User: What surface does this small helical binder cover on its target, a 3'-5' exonuclease from Pseudorhodobacter sp.?

Target sequence: MSIIVVYDCEYLTKEGAMGRLWSGHDDPDPIVVQIGAVLLDLDANASIIDEIKIYIKPQDRNGVPYQLDPYFTDLTGISNEDIDKKAVDLASALHQFDAFSRGATFWSWGKDELFALGVSCFLRGIAPPISPRRFGNLKRALRQAGMPETEIKSTSSGELADYYGVGCASLSKHDGLDDAISLARAVGHLMGQGQLTAESFGMTTQETSGAHMAAPQVAKSR

Starting binder: RDFFEELMEILESKDRDDADLVLADAFEYMFKQAKKLKGSDDEERDKYFRRFMRLFLLMINYFDDGGDEDDLEEIIDALREFA

Co-folded model of the target and the binder:
Amino acid sequence: MSIIVVYDCEYLTKEGAMGRLWSGHDDPDPIVVQIGAVLLDLDANASIIDEIKIYIKPQDRNGVPYQLDPYFTDLTGISNEDIDKKAVDLASALHQFDAFSRGATFWSWGKDELFALGVSCFLRGIAPPISPRRFGNLKRALRQAGMPETEIKSTSSGELADYYGVGCASLSKHDGLDDAISLARAVGHLMGQGQLTAESFGMTTQETSGAHMAAPQVAKSR
Amino acid sequence: RDFFEELMEILESKDRDDADLVLADAFEYMFKQAKKLKGSDDEERDKYFRRFMRLFLLMINYFDDGGDEDDLEEIIDALREFA
Repeated sequence: MSIIVVYDCEYLTKEGAMGRLWSGHDDPDPIVVQIGAVLLDLDANASIIDEIKIYIKPQDRNGVPYQLDPYFTDLTGISNEDIDKKAVDLASALHQFDAFSRGATFWSWGKDELFALGVSCFLRGIAPPISPRRFGNLKRALRQAGMPETEIKSTSSGELADYYGVGCASLSKHDGLDDAISLARAVGHLMGQGQLTAESFGMTTQETSGAHMAAPQVAKSR
Repeated sequence: RDFFEELMEILESKDRDDADLVLADAFEYMFKQAKKLKGSDDEERDKYFRRFMRLFLLMINYFDDGGDEDDLEEIIDALREFA
């Protein structure tokens, strides 16, 4: 069975933060608060075989909790009460996420999610437990499948199913799981039309094989 | 020897097929450097983190959103300031 994870994250933000590259005086660090993910069977046109939603305590580098501000809650539907009742620490969340994957690769709409996970790990002082080489980019896969660059740039993860006419009115934009389901429905549509295949999701994930695939080495020895 | 020289070569080629692996290498480099900063004062660590965070975001925007020569030049300038 060829499987992948498709996921989306909700992370602390403020209006315009991405365009400012998170450099504004009042911009928060993009600390991950929620992971939404689905497990896809690529041999069954990306049918969803499992799903998970994980809430993560938003803590600074000293472990002090952030309070979610109203902008974030209005955008995502995630409240301080949700965090109080549901959230786990970052290390636990990443263990659950990796266990959910069954060793598969992880695919998101762009790499902001991997970046936010990295920021989260850095600020909490933990080594990332999941190799970044296991993270692929759905924007690359869909670009290769023929999605125009201008549409990739203007379409969010939550809008992607709507773009392909396979949306569902019950999905809430900016909910991590519902955004991941939007991505999964788009992938399933394209696989059903033969525009994506299991080979579209190939990447080097075999760090324990005898040969590393063609990634540049850091700190090469002479 | 130098990760930044390899990154520059890949960026100048505009080869998006390698982007996931370049970003993975940048991610691993960030955490290797963070390890070397253990014991530094908090201000020095934060300054280094902010510069690296900016560089990584510029690379993501370039690869994810179809960046142009101006975006690439901004990445190159950020790399030069790292030294």

Advisor: It covers a hydrophobic patch around the target's Leu114, Phe115, Phe122 and Pro132, edged by charged residues such as Lys111, Arg133 and Arg140. The binder meets it mainly with its second and third helices. All structures and effects on binding described here are computed, and however believable, none has been measured.

User: What does the first trial, Arg1→Tyr + Ala24→Met, do to the binder?

Advisor: It ranks far worse than the starting design. Position 1, in a loop, makes no lasting contact with either side chain. Ala24, in the second helix, rests against the target's Pro132 and Arg133, whereas methionine keeps only Arg133. Crowding at 24 is plausible, though the pair cannot be separated.

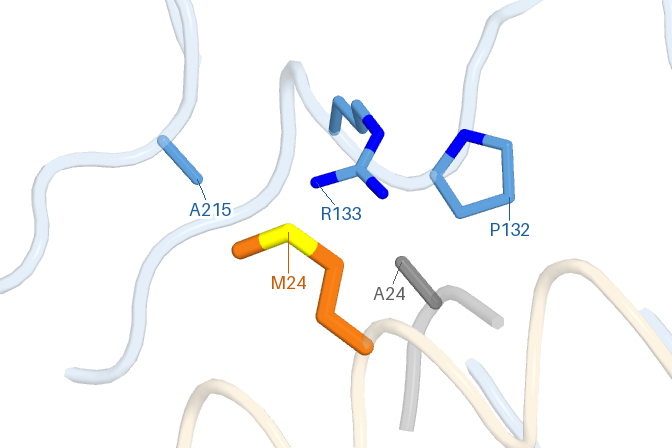
Ala24→Met near the target's Pro132 and Arg133, with the old side chain gray, the new one orange and target residues blue. Throughout, dashed lines are the polar contacts of just the one model drawn; the text follows the consensus of the predictions, so the two can differ.

User: And Ala34→Glu, further along that helix?

Advisor: The ranking is about level. Both side chains lie against the target's Phe122, glutamate presumably through its methylene groups. The substitution is not kept.

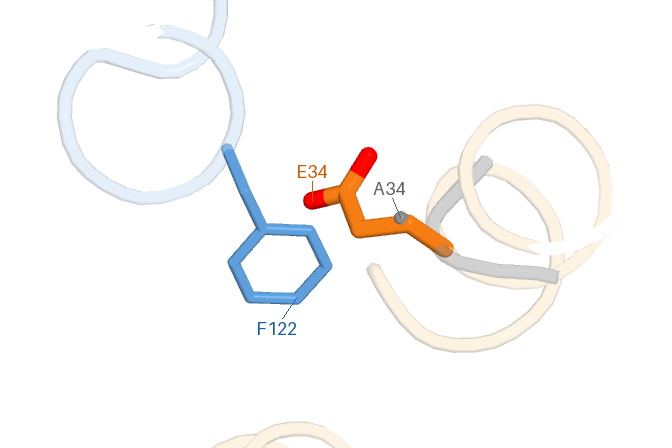
Ala34→Glu beside the target's Phe122.

User: How does Phe31→Tyr + Asp65→Glu fare?

Advisor: By the score, little changes. Phe31 touches the target's Gly118, Cys121, Phe122 and Pro128. In a shifted pose, tyrosine lies against Ile126, Ala127 and Pro128 and hydrogen-bonds to the Ala127 backbone. The binder's loop residue 65 keeps its salt bridge to Lys139 but leaves Lys153. Gains and losses may cancel, and the starting design stays.

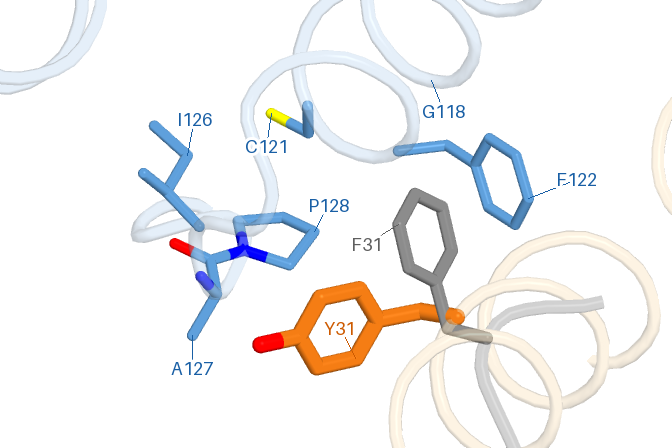
Phe31→Tyr among the target's Cys121, Phe122, Ile126, Ala127 and Pro128.

User: What about Ala24→Lys + Leu58→Tyr?

Advisor: That pair is far inferior by the score. The complex cannot be placed with confidence, so the new contacts are unknown. Originally, Leu58 in the third helix touches the target's Leu21. Lysine at 24 would bring bulk and positive charge close to the target's Arg133, but either substitution could be responsible.

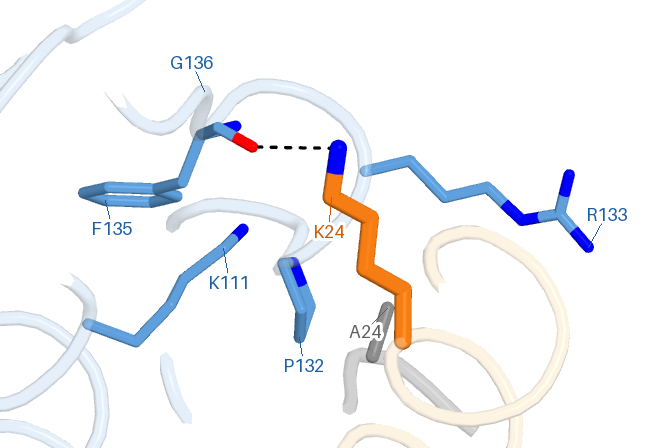
Ala24→Lys near the target's Lys111, Pro132 and Arg133.

User: What happens with Phe31→Leu alone?

Advisor: It ranks about the same and is not retained. Of the ring's former partners, leucine keeps only the target's Pro128. The pose moves, and the binder's Asp64 gains a salt bridge to Arg140, which may compensate. An aromatic ring seems dispensable here.

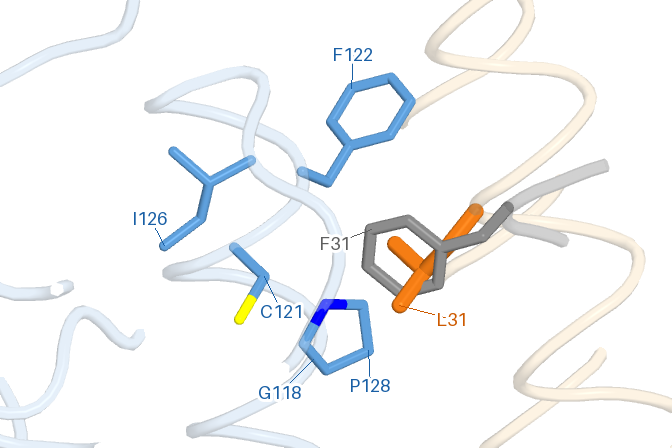
Phe31→Leu with the target's Cys121, Phe122 and Pro128.

User: And Asp46→Glu, in the third helix?

Advisor: The score hardly distinguishes it from the starting design, which stays. Either acid forms a salt bridge with the target's Arg61, so the extra length appears to add little.

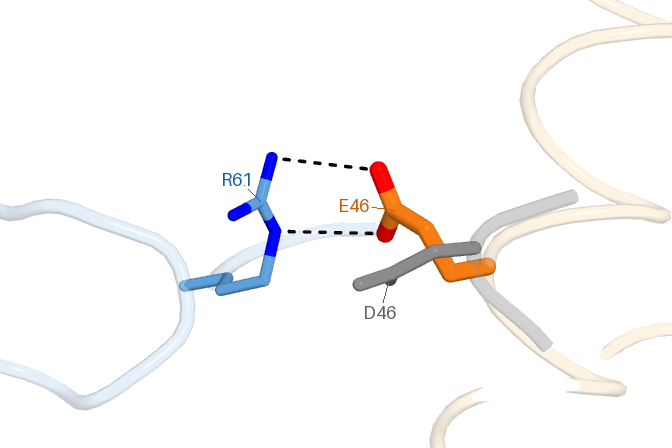
Asp46→Glu opposite the target's Arg61.

User: How does Leu23→Phe compare?

Advisor: It ranks better and becomes the working design. This second-helix position lies against the target's Lys111 before and after, so no new partner explains the gain. A broad ring may cover the lysine's hydrocarbon stem more fully than leucine does.

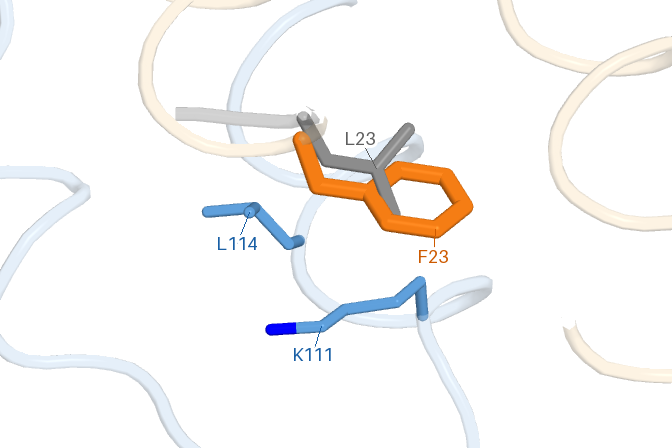
Leu23→Phe beside the target's Lys111 and Leu114.

User: With Phe23 in place, what does Ala24→Leu + Leu57→Lys do?

Advisor: The result is far inferior to the working design by the score. Leucine at 24 only grazes the target's Pro132, Arg133 and nearby residues. Leu57, in the third helix, sits against the target's Leu21, Trp22 and Phe115. Lysine there loses Phe115 while gaining Met18 and a salt bridge to Asp112. Burying a charge could be costly, as could enlarging position 24, and this trial cannot tell which matters.

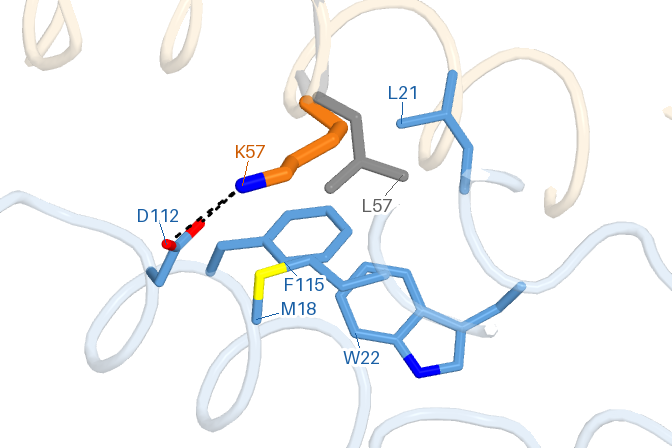
Leu57→Lys among the target's Met18, Leu21, Trp22, Asp112 and Phe115.

User: What comes of Asp20→Glu + Phe27→Ile?

Advisor: Together they are superior by the score, and both join Phe23 in the working design. In the second helix, Glu20 preserves the salt bridges to the target's Lys111 and Arg140, and lies against Asn137 and Arg140 instead of Gly136. Ile27 keeps Leu114 and Pro132 but gives up Gly118 and Pro128. Nearby, the binder's Arg16 pairs with Glu149. A longer acid and a smaller hydrophobe may seat the helix better, though neither can be credited alone.

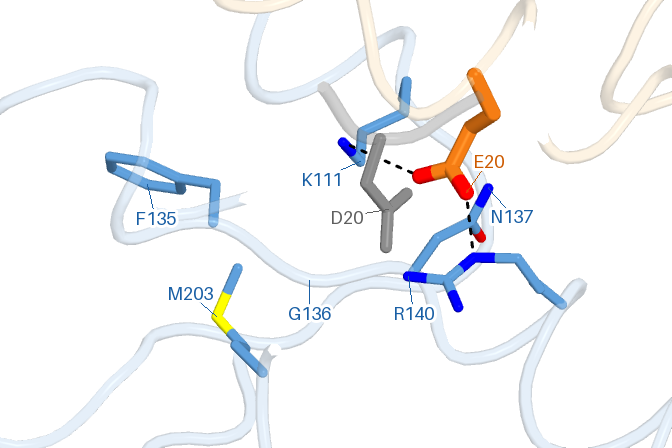
Asp20→Glu with the target's Lys111, Gly136, Asn137 and Arg140.

User: The binder's Arg16 sits near the target's Arg143. What does Arg16→Glu do?

Advisor: It ranks far worse. Glutamate turns that like-charge encounter into a salt bridge, but forfeits arginine's bridge to the target's Glu149. The pose shifts, and the binder's Asp17 loses its own bridge to Arg143. The original network of charges seems more valuable than the new pair.

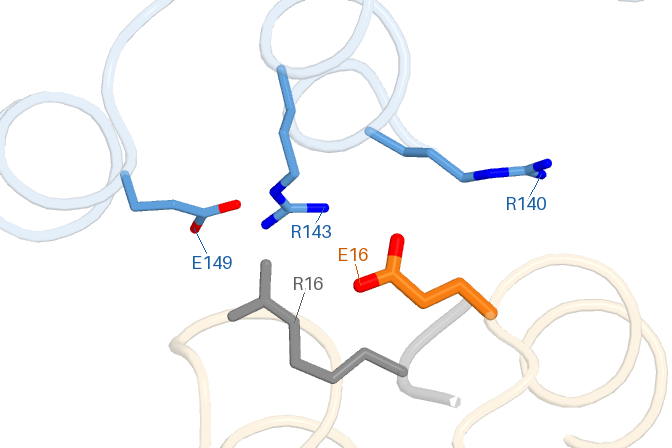
Arg16→Glu near the target's Arg140, Arg143 and Glu149.

User: And Asp17→Leu + Glu28→Asp, both in the second helix?

Advisor: By the score, this variant is far inferior. Asp17 touches the target's Arg140, pairs with Arg143 and hydrogen-bonds to Gln144, while leucine merely brushes Gln144. Glu28 hydrogen-bonds to Ser131, rests on Pro132 and pairs with Arg133, while the shorter aspartate holds no stable contact. The pose also moves. Losing either polar anchor could account for the drop.

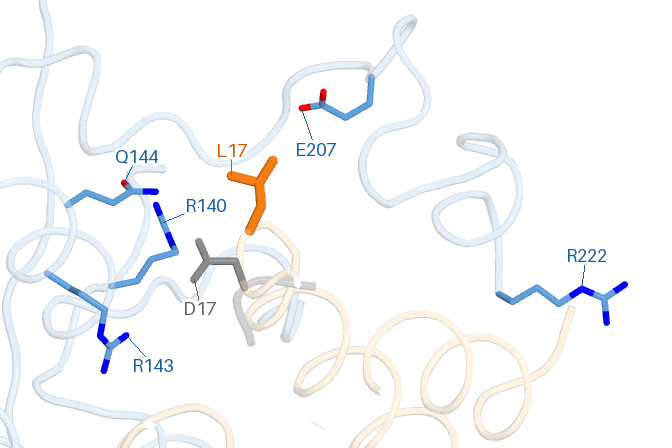
Asp17→Leu beside the target's Arg140, Arg143 and Gln144.

User: How does Phe49→Gln turn out?

Advisor: It ranks worse. From the third helix, Phe49 spans the target's Val119, Phe122 and Leu123, and glutamine retains only Phe122. A polar amide is probably a poor cover for this oily surface.

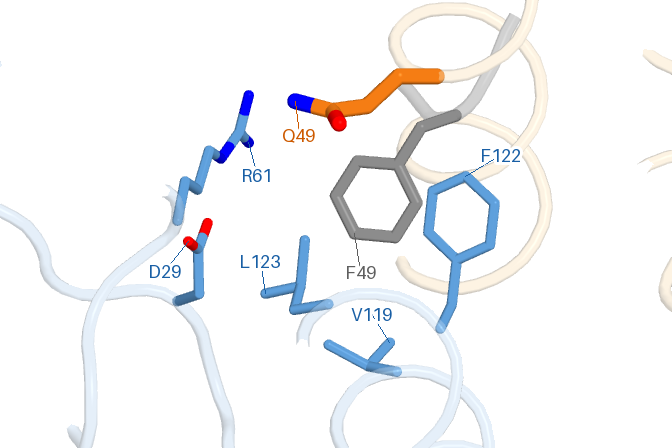
Phe49→Gln against the target's Val119, Phe122 and Leu123.

User: What about Ile60→Val, in the same helix?

Advisor: The score puts it far below the working design. Isoleucine contacts the target's Lys111 and Phe115. Valine keeps Lys111 but exchanges Phe115 for Asp112, and the pose shifts. Although just a methylene shorter, it apparently lacks the reach to hold the aromatic ring.

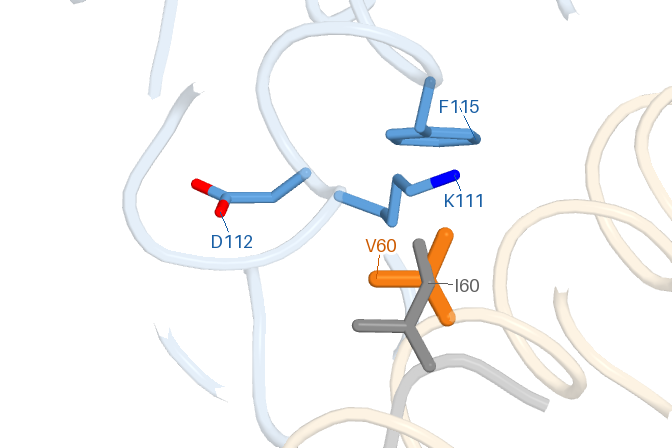
Ile60→Val among the target's Lys111, Asp112 and Phe115.

User: What does Leu21→Phe do in the binder's second helix?

Advisor: That variant ranks far worse. In the working design, leucine lies against Glu207 and makes a backbone hydrogen bond with His212, both near the target's C-terminus. Phenylalanine has no persistent partner, and the binder's Arg16 loses its bridge to Glu149. The ring may fit poorly here and disturb neighboring contacts.

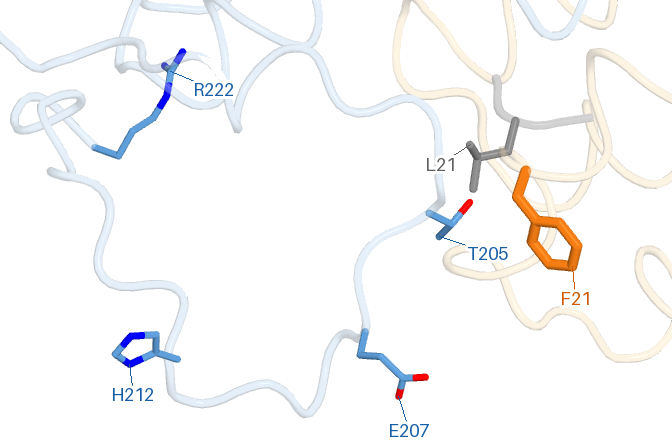
Leu21→Phe near the target's Glu207 and His212.

User: And Ala24→Gln on its own?

Advisor: It is far inferior by the score. Glutamine keeps alanine's contacts with the target's Pro132 and Arg133 and adds a hydrogen bond to the Phe135 backbone. However, the binder's Asp17 loses Arg143, Phe23 loses Leu114, and Met53 loses Val119. This isolates position 24 and suggests that bulk there disrupts the wider fit, consistent with the paired trials containing methionine, lysine or leucine.

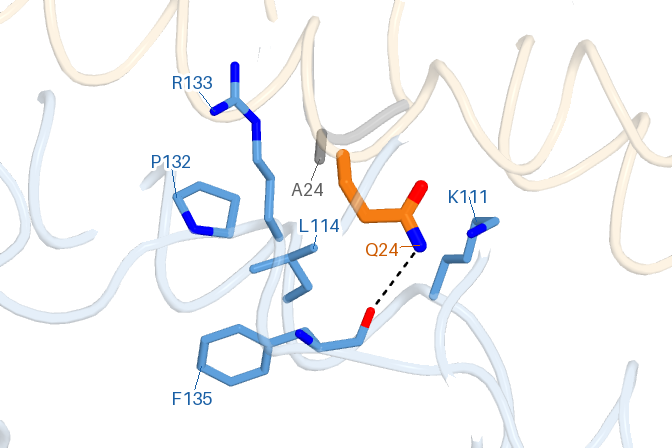
Ala24→Gln with the target's Pro132, Arg133 and Phe135.

User: What is the effect of Asp46→Leu + Phe56→Leu?

Advisor: The ranking is essentially unchanged, and the working design stands. Leu46 replaces the salt bridge to the target's Arg61 with simple packing against it. Leu56, also in the third helix, touches Phe115 as phenylalanine does. Neither that charge nor that ring looks essential, although opposing effects could be hidden.

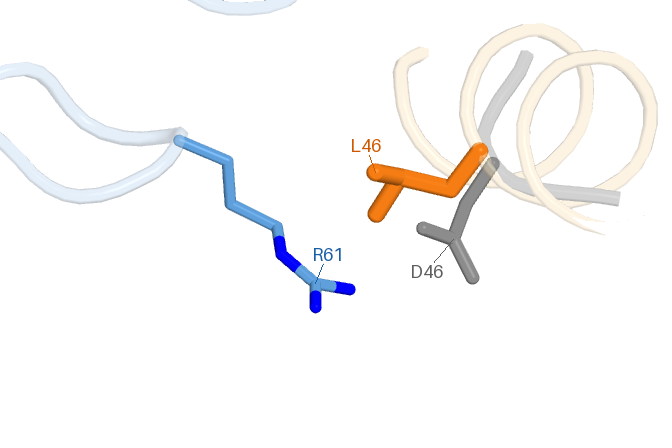
Asp46→Leu beside the target's Arg61.

User: Which design comes out best overall?

Advisor: The one carrying Asp20→Glu + Leu23→Phe + Phe27→Ile. It ranks far better than the starting design, and its interface is predicted with confidence.

Final binder: RDFFEELMEILESKDRDDAELVFADAIEYMFKQAKKLKGSDDEERDKYFRRFMRLFLLMINYFDDGGDEDDLEEIIDALREFA

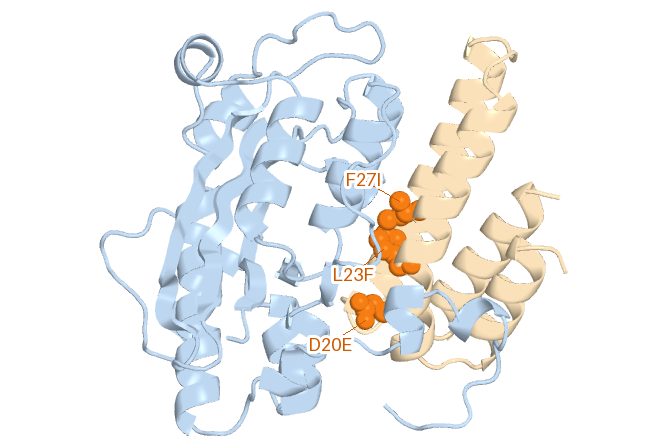
The final complex, with the target pale blue, the binder pale orange and side chains that differ from the start as orange spheres.

User: So what does this target want from a binder?

Advisor: The predictions favor a closely fitted hydrophobic center. On the binder, that means Phe23 against the target's Lys111 and Leu114, Phe49 across Val119, Phe122 and Leu123, and Ile60 reaching Phe115. Leucine is preferred to phenylalanine at binder position 21, and a small alanine suits position 24, facing the target's Pro132 and Arg133.

Around that center, they favor complementary charges: the binder's Arg16 toward Glu149, and Glu20 toward Lys111 and Arg140, with Glu20 supported only in combination with Ile27. Asp17 toward Arg143, Glu28 toward Arg133 and Leu57 against the target's Trp22 and Phe115 also look worth keeping, though their evidence comes from paired substitutions. Binder positions 31, 34, 46, 56 and 65 appear to tolerate the replacements tried.

For predicted binding, the changes to avoid are bulk at 24, a ring at 21, a shorter side chain at 60, a polar one at 49 and charge reversal at 16. A new hydrogen bond or salt bridge is not favored when it comes at the cost of the surrounding fit.